Biochemist: The target is an SH3 domain-containing protein from Actinomycetes, possibly just one domain of it. How does a nanobody grip a site made of short strands and loops, with many small polar side chains and exposed backbone groups that water already satisfies?

The target sequence: MAVGEINESSESNGAAEAAGSGEAQQPAALSVQSAGTIYYPVAPGVQVNVRRGPNTGSQIVKVLGENSRVAIRCQTRGETVSGPYGTTDVWDSIAPGQYVSDAYVKTGSDGFVAIRCS

The starting nanobody: QVQLQESGGGLVQAGGSLRLSCAASGNISSINSMGWYRQAPGKERELVASIRSSGSTNYADSVKGRFTISRDNAKNTVYLQMNSLKPEDTAVYYCAAEVIGPPGLLGFPPENPLYWGQGTQVTVSS

The two are predicted to dock like this:
Amino acid sequence: MAVGEINESSESNGAAEAAGSGEAQQPAALSVQSAGTIYYPVAPGVQVNVRRGPNTGSQIVKVLGENSRVAIRCQTRGETVSGPYGTTDVWDSIAPGQYVSDAYVKTGSDGFVAIRCS
Amino acid sequence: QVQLQESGGGLVQAGGSLRLSCAASGNISSINSMGWYRQAPGKERELVASIRSSGSTNYADSVKGRFTISRDNAKNTVYLQMNSLKPEDTAVYYCAAEVIGPPGLLGFPPENPLYWGQGTQVTVSS
Repeated sequence: MAVGEINESSESNGAAEAAGSGEAQQPAALSVQSAGTIYYPVAPGVQVNVRRGPNTGSQIVKVLGENSRVAIRCQTRGETVSGPYGTTDVWDSIAPGQYVSDAYVKTGSDGFVAIRCS
Repeated sequence: QVQLQESGGGLVQAGGSLRLSCAASGNISSINSMGWYRQAPGKERELVASIRSSGSTNYADSVKGRFTISRDNAKNTVYLQMNSLKPEDTAVYYCAAEVIGPPGLLGFPPENPLYWGQGTQVTVSS
């Protein structure tokens, strides 16, 4: 038996390293996991509005497509809304100036799953 | 319940102008706001401009200073004047009406639905 250990271990790792041309450093997966953020699915089969504030009186700034997932930056209380996942006054900030009622986000919890917004 | 009829899309050269119109009919007394959203292939529908029944307007940052939304209350019609058009303004433009929904279970209503027009293509050639 030829000892292929120097081939086996080095070449499997070395091939990945030798392919580097020295530029790309951040795979797309890192952006998905930044700051310990978890992505949650939105309610399927219904329109999911993204609001400028934590209430239905604020401007709808976009509408999430079917099968969208969102990262929750922080959560705050606002208008009580009924939706597929219950009735709640919790709103999820998904980006600056972008809020979704938690009634439309499948977090698996009736409480907060992220830090409170300031 | 609310029907929206759009018109005014088409092909225009960069730097040109178009005016979109959207007439609302049906149960229009429940409309809280009307506006325009646009969608490029594979993207979400995002706000372009909206006008509330109060007259307050909102614009996406990318169109401020170039686009103007207005309303003719007598015709229940909103207009989007699009000036200084750029190739990146190319999209399907949807008129939308936000309707105040009925009272929800235990007095907690769901989100207000948006009713949509059929969409009109705007293409800006360079």

Structural biologist: All the structures and binding effects here are computed, not measured. Numbering runs sequentially along each chain, with no antibody scheme. In the starting model, the nanobody's framework lies along target residues Gln59 to Leu64, while its CDR3 loop reaches target Asn49, Arg51 and the loop around Ser82.

Biochemist: Begin with P109K and E111S in CDR3. Pro109 makes a backbone hydrogen bond with target Ser82. Glu111 forms a salt bridge with target Arg51, hydrogen-bonds to Asn49 and Tyr104, and rests against Thr56. Does the pair weaken or strengthen association?

Structural biologist: It weakens it greatly in the prediction. Lys109 and Ser111 only graze the target. Serine is too short and lacks the charge to replace glutamate, although either substitution could contribute.

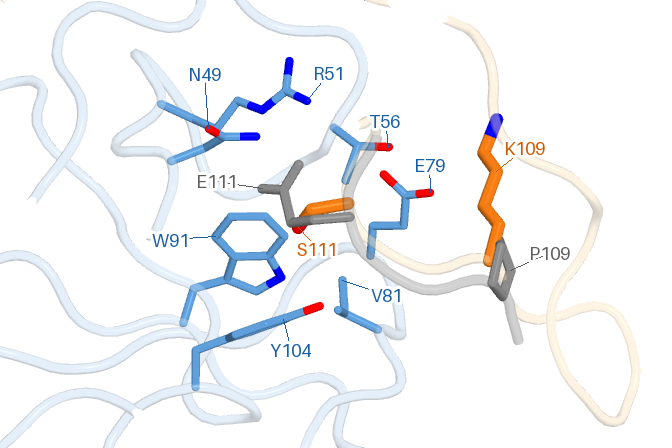
E111S and P109K near target Asn49, Arg51 and Val81, with old side chains gray, new ones orange and target residues blue. In every panel, a dashed line is a polar contact in that particular model; only those that persist from model to model count as bonds in the text.

Biochemist: Glu98, in CDR3, also pairs with target Arg51 and lies against Ile60. Is it correct that E98Y outperforms the working design?

Structural biologist: No, it is predicted to do far worse, with no reliable docking arrangement. Tyrosine probably costs the salt bridge and adds awkward bulk.

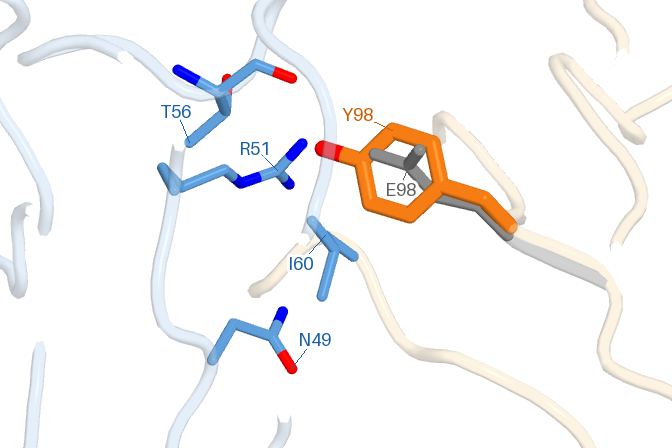
E98Y overlaid on the earlier pose, with target Arg51 and Ile60.

Biochemist: Tell me whether E111D with L114H improves affinity. Glu111 has its polar network, and CDR3's Leu114 touches target Gln47 and Ile60.

Structural biologist: Predicted affinity drops sharply, and the model cannot place the binder with confidence. Aspartate keeps the charge but shortens the reach, while histidine puts polarity beside Ile60. Either could be responsible.

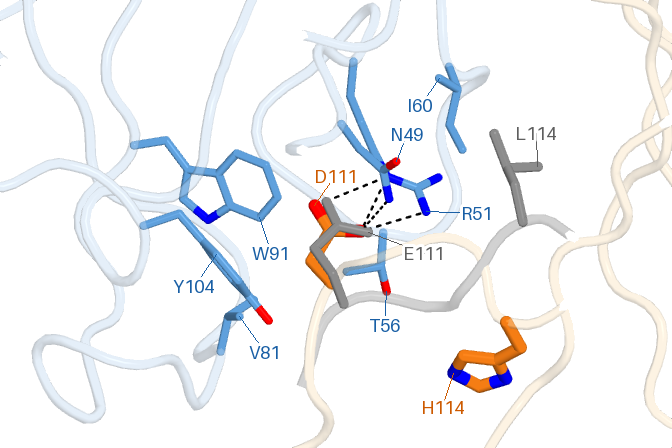
E111D and L114H with target Asn49, Arg51 and Ile60.

Biochemist: What happens with P109S and L114M, replacing the proline bonded to target Ser82 and the leucine against Gln47 and Ile60?

Structural biologist: Predicted binding is roughly unchanged. Ser109 keeps the backbone bond, and Met114 still covers Ile60, though not Gln47. A backbone bond need not depend on proline, and methionine seems an adequate hydrophobic substitute.

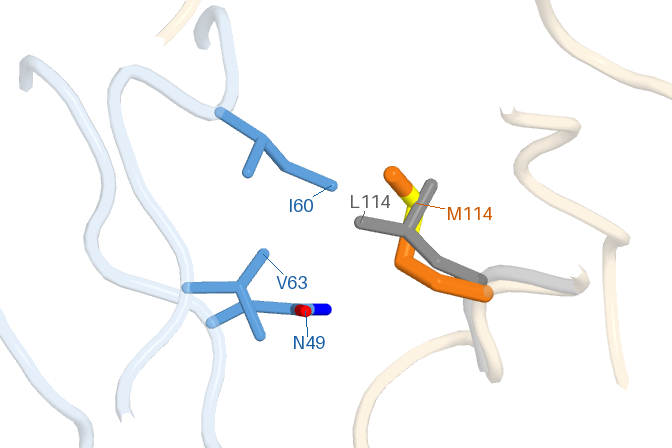
L114M with target Ile60 and Val63, the old binder overlaid on the new pose.

Biochemist: Ile100, in CDR3, has no steady target contact. I claim I100P binds about as well as the working design. True or false?

Structural biologist: True, as modelled. Proline makes no steady contact either, and the loop apparently tolerates it. The working design stays as it is.

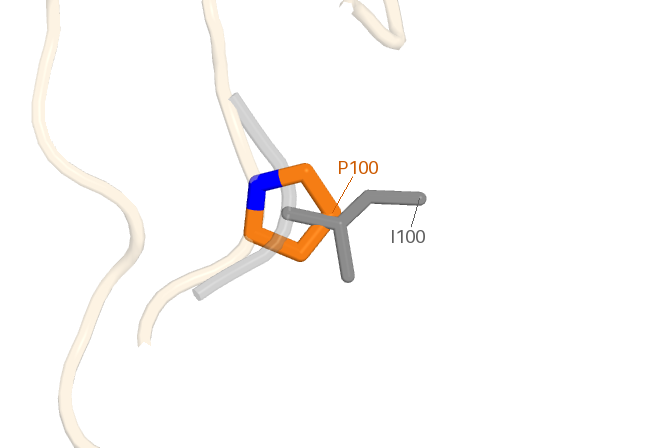
I100P, with no target residue close enough to draw.

Biochemist: Does E111Y alone, replacing the glutamate that links target Asn49, Arg51 and Tyr104, weaken or strengthen association?

Structural biologist: It is predicted to weaken it severely, leaving no trustworthy pose. This isolates position 111, and suggests that a bulky neutral ring cannot stand in for the carboxylate.

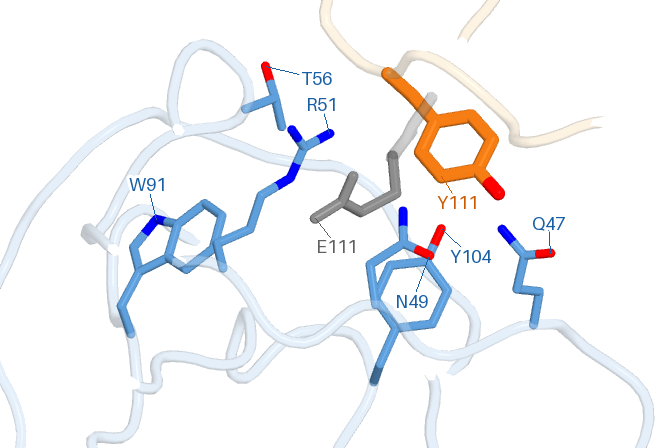
E111Y overlaid on the earlier pose, with target Asn49, Arg51 and Tyr104.

Biochemist: Asn112, next along CDR3, hydrogen-bonds to target Asn49 through its backbone. Does N112D outperform the working design?

Structural biologist: No, it falls far behind in the prediction. Asp112 merely brushes Asn49, and the bond is gone. The shape is nearly the same, so I suspect the added charge, which sits right beside the binder's Glu111.

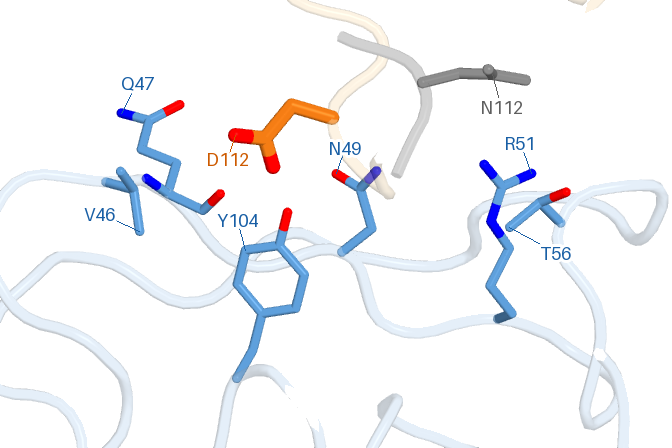
N112D with target Gln47, Asn49 and Arg51.

Biochemist: Does L114D improve affinity? That replaces the leucine against target Gln47 and Ile60.

Structural biologist: No, computed affinity falls steeply, and no convincing complex emerges. Burying a carboxylate against isoleucine is likely costly, which fits the tolerance for methionine here.

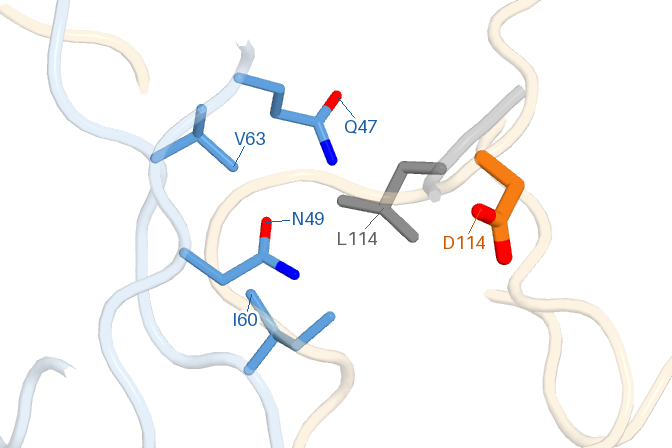
L114D overlaid on the earlier pose, with target Gln47 and Ile60.

Biochemist: What happens if we combine I100P with F108G? Ile100 has no steady contact. Phe108, in CDR3, lies against target Thr80 and Thr87, and its backbone bonds to Ser82.

Structural biologist: Predicted binding improves, and this becomes the working design. Gly108 hardly reaches Ser82 and Glu111 loses its backbone bond to target Tyr104, but Pro109 now settles against target Thr80. Since I100P alone was neutral, removing the ring is the likelier cause, though the contacts do not explain the gain well.

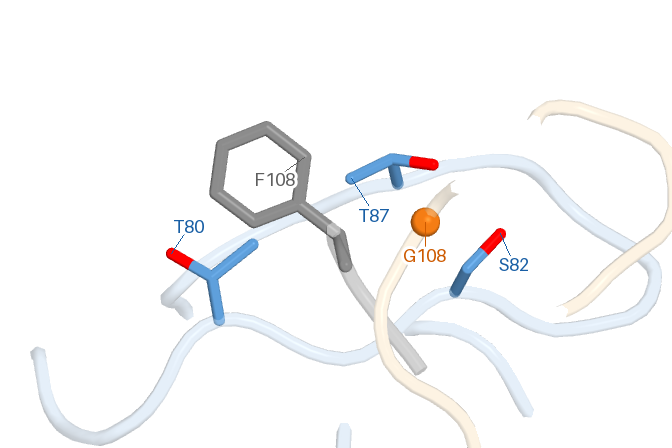
F108G with target Thr80, Ser82 and Thr87.

Biochemist: Next, N32K and G108A. Asn32, in CDR1, has no steady contact, and Gly108 just skims target Ser82. I claim binding stays about equal. True or false?

Structural biologist: False, it is predicted to bind better, and both substitutions carry forward. Lys32 hydrogen-bonds to the backbone of target Thr56. Ala108 touches Thr80 and restores the Ser82 bond, and Glu111 regains its Tyr104 bond. Pro109 leaves Thr80, and framework Glu44 loses its salt bridge to target Lys62. Alanine may steady the loop with little bulk, but the lysine could also account for the gain.

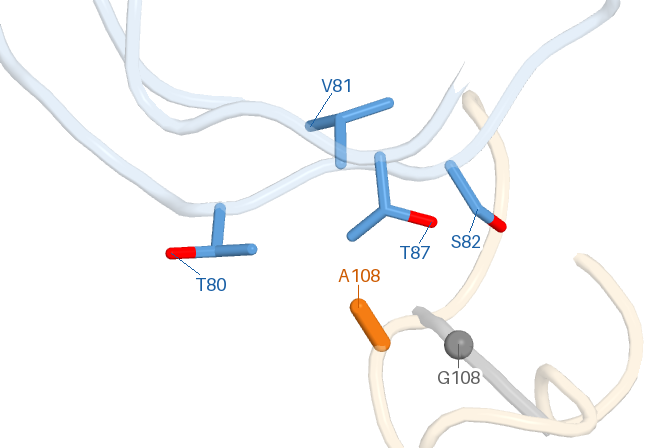
G108A with target Thr80, Val81 and Ser82.

Biochemist: Do G104T and E111M weaken or strengthen association? The binder's Gly104, in CDR3, has no steady contact, while Glu111 still engages target Asn49, Arg51 and Tyr104.

Structural biologist: They weaken it drastically in the prediction, and the pose becomes uncertain. Methionine has length but no charge to offer Arg51, consistent with the other substitutions at 111. The threonine's share is unknown.

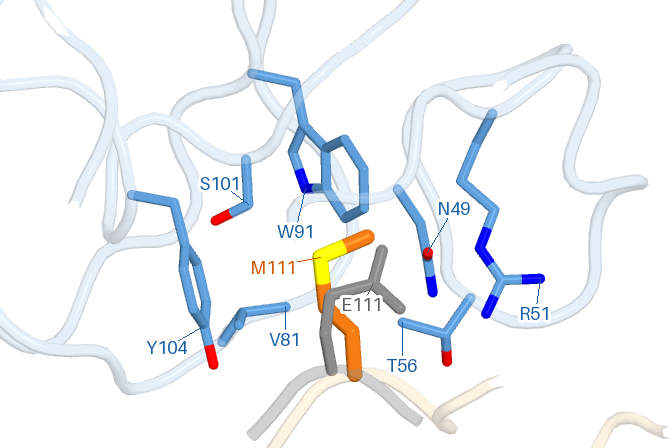
E111M with target Asn49, Arg51 and Tyr104.

Biochemist: Pro110, in CDR3, only grazes target Val81, Ser82 and Tyr104. Is it correct that P110Y outperforms the working design?

Structural biologist: Correct, as predicted, and it becomes the working design. Tyr110 lies against target Ser82 and Gly83, and the binder's Glu44 regains its salt bridge. Glycine leaves the backbone exposed, which plausibly suits a flat ring.

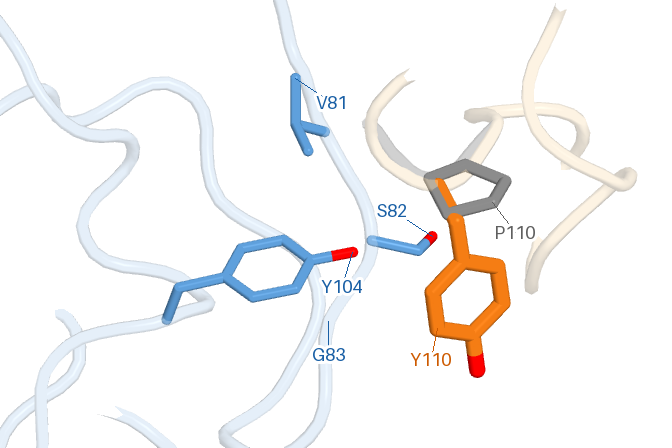
P110Y with target Val81, Ser82 and Gly83.

Biochemist: Tell me whether E98N with A108D improves affinity. Glu98 pairs with target Arg51 and touches Ile60. Ala108 now contacts target Thr80 and Val81 and bonds to Ser82.

Structural biologist: No, expected affinity drops heavily, with no dependable pose. Losing the charge at 98 echoes E98Y, but aspartate beside Val81 may also hurt.

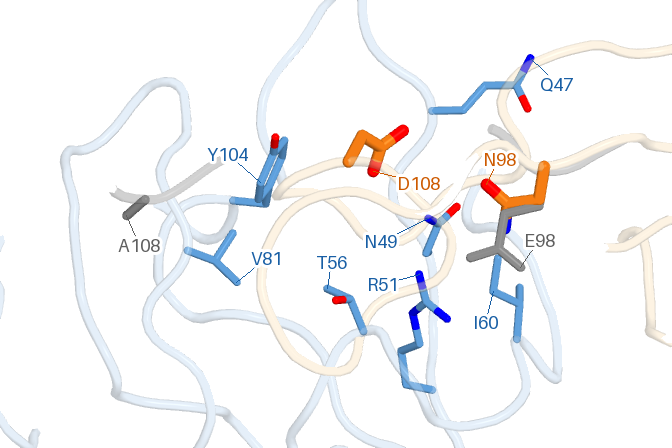
A108D and E98N overlaid on the earlier pose, with target Arg51, Ile60 and Val81.

Biochemist: What happens with S29F and Y110R? Ser29, in CDR1, has no steady contact, and Tyr110 covers target Ser82 and Gly83.

Structural biologist: Predicted binding gets weaker. Phe29 finds no steady partner, Arg110 touches Ser82 but not Gly83, and Ala108 loses its Ser82 bond. Losing the ring is a plausible cause, though it is not isolated.

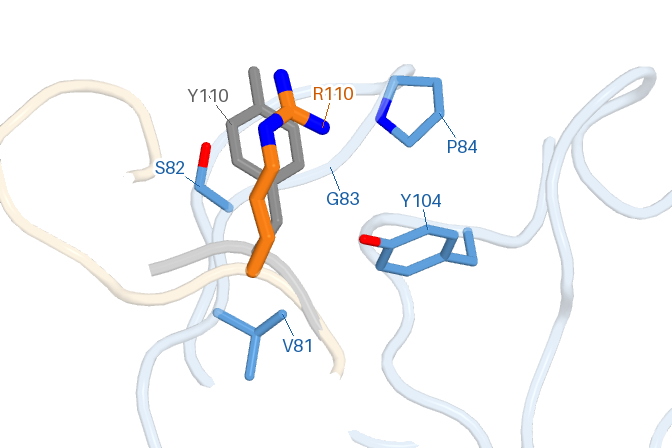
Y110R with target Ser82 and Gly83.

Biochemist: Now L105T and N112A. Leu105, in CDR3, skims target Ser82 and Thr87, and Asn112 has its backbone bond to target Asn49. I claim binding stays about equal. True or false?

Structural biologist: True, in the prediction, so neither is kept. Ala112 retains the bond, and the backbone of Thr105 bonds to Ser82. The binder's Glu44 trades its salt bridge for contact with target Val63. The amide at 112 looks dispensable, supporting the idea that charge was aspartate's problem.

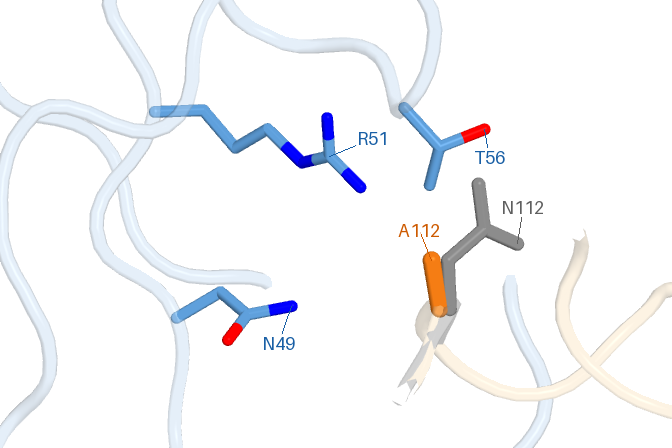
N112A with target Asn49, Arg51 and Thr56.

Biochemist: Do R52Y and L105S weaken or strengthen association? Arg52, in CDR2, hydrogen-bonds to the backbone of target Gly57, and Leu105 lightly touches target Ser82 and Thr87.

Structural biologist: Neither, as modelled, and the working design stands. Tyr52 only brushes the target, and the binder's Tyr37 and Ser50 lose hydrogen bonds to target Ile60 and Gln59. A new backbone bond from Ser105 to Ser82 may compensate, or those bonds may matter little.

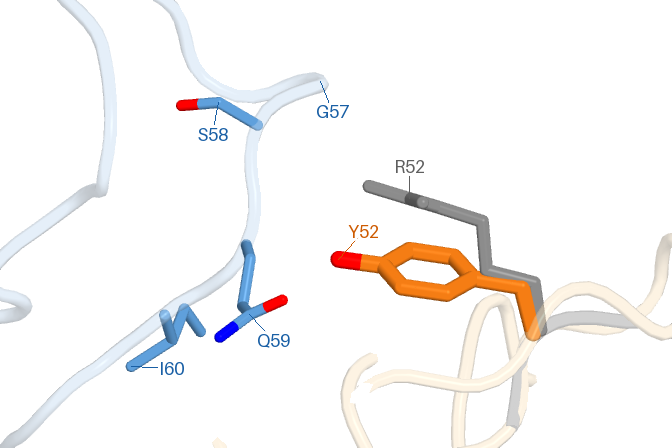
R52Y with target Gly57, Ser58 and Gln59.

Biochemist: Ala108 sits against target Thr80 and Val81 and bonds to Ser82, while Tyr110 covers Ser82 and Gly83. Does A108K with Y110R outperform the working design?

Structural biologist: No, it is predicted to underperform. Lys108 touches target Thr87 in place of alanine's partners, Arg110 again misses Gly83, and Glu44 loses its salt bridge. Long, charged side chains seem a poor match for this loop, though their effects cannot be separated.

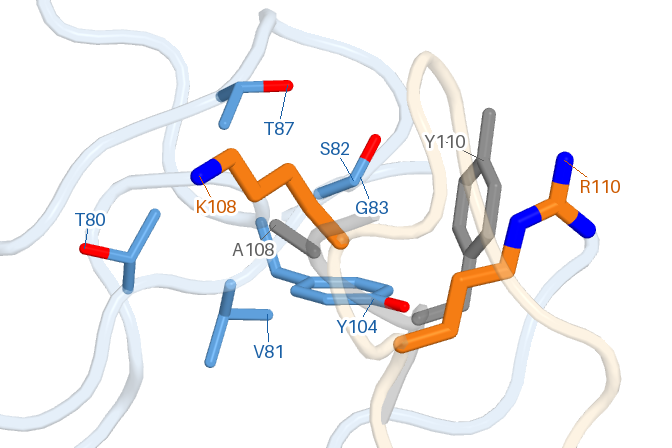
A108K and Y110R with target Thr80, Ser82, Gly83 and Thr87.

Biochemist: Which design is best overall?

Structural biologist: The one carrying N32K, I100P, F108A and P110Y. It is predicted to bind far better than the start, with a confidently modelled interface.

Its sequence: QVQLQESGGGLVQAGGSLRLSCAASGNISSIKSMGWYRQAPGKERELVASIRSSGSTNYADSVKGRFTISRDNAKNTVYLQMNSLKPEDTAVYYCAAEVPGPPGLLGAPYENPLYWGQGTQVTVSS

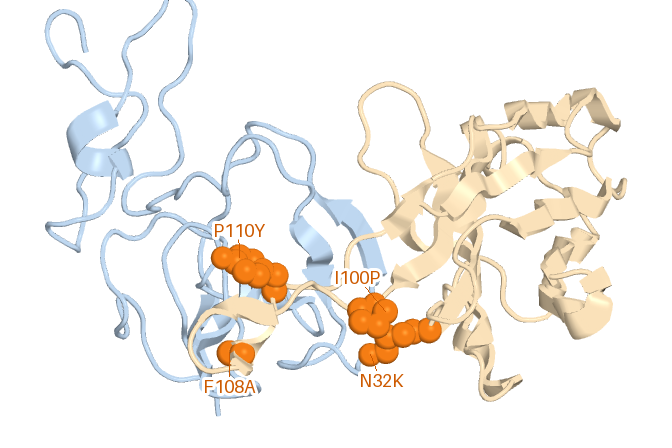
The final complex, with the target pale blue, the binder pale orange and side chains that differ from the start as orange spheres.

Biochemist: So what does this target want from a binder?

Structural biologist: The predictions favor glutamates at binder positions 98 and 111, both pairing with target Arg51. They favor a hydrophobic leucine or methionine at 114 against target Ile60, and a small residue such as alanine at 108 with tyrosine at 110 along the Thr80 to Gly83 loop. Positions 109 and 112 bond through their backbones and allow some small neutral replacements. Framework Arg45 and Leu47 pair backbones with target Val63 and Val61, though neither was varied. Lys32 has an uncertain role, since its bond does not persist in the final model, and Pro100 appears neutral.

The predictions argue against replacing either glutamate and against aspartate at 112 or 114. On the weaker evidence of paired substitutions, they also disfavor charged side chains at 108 to 110.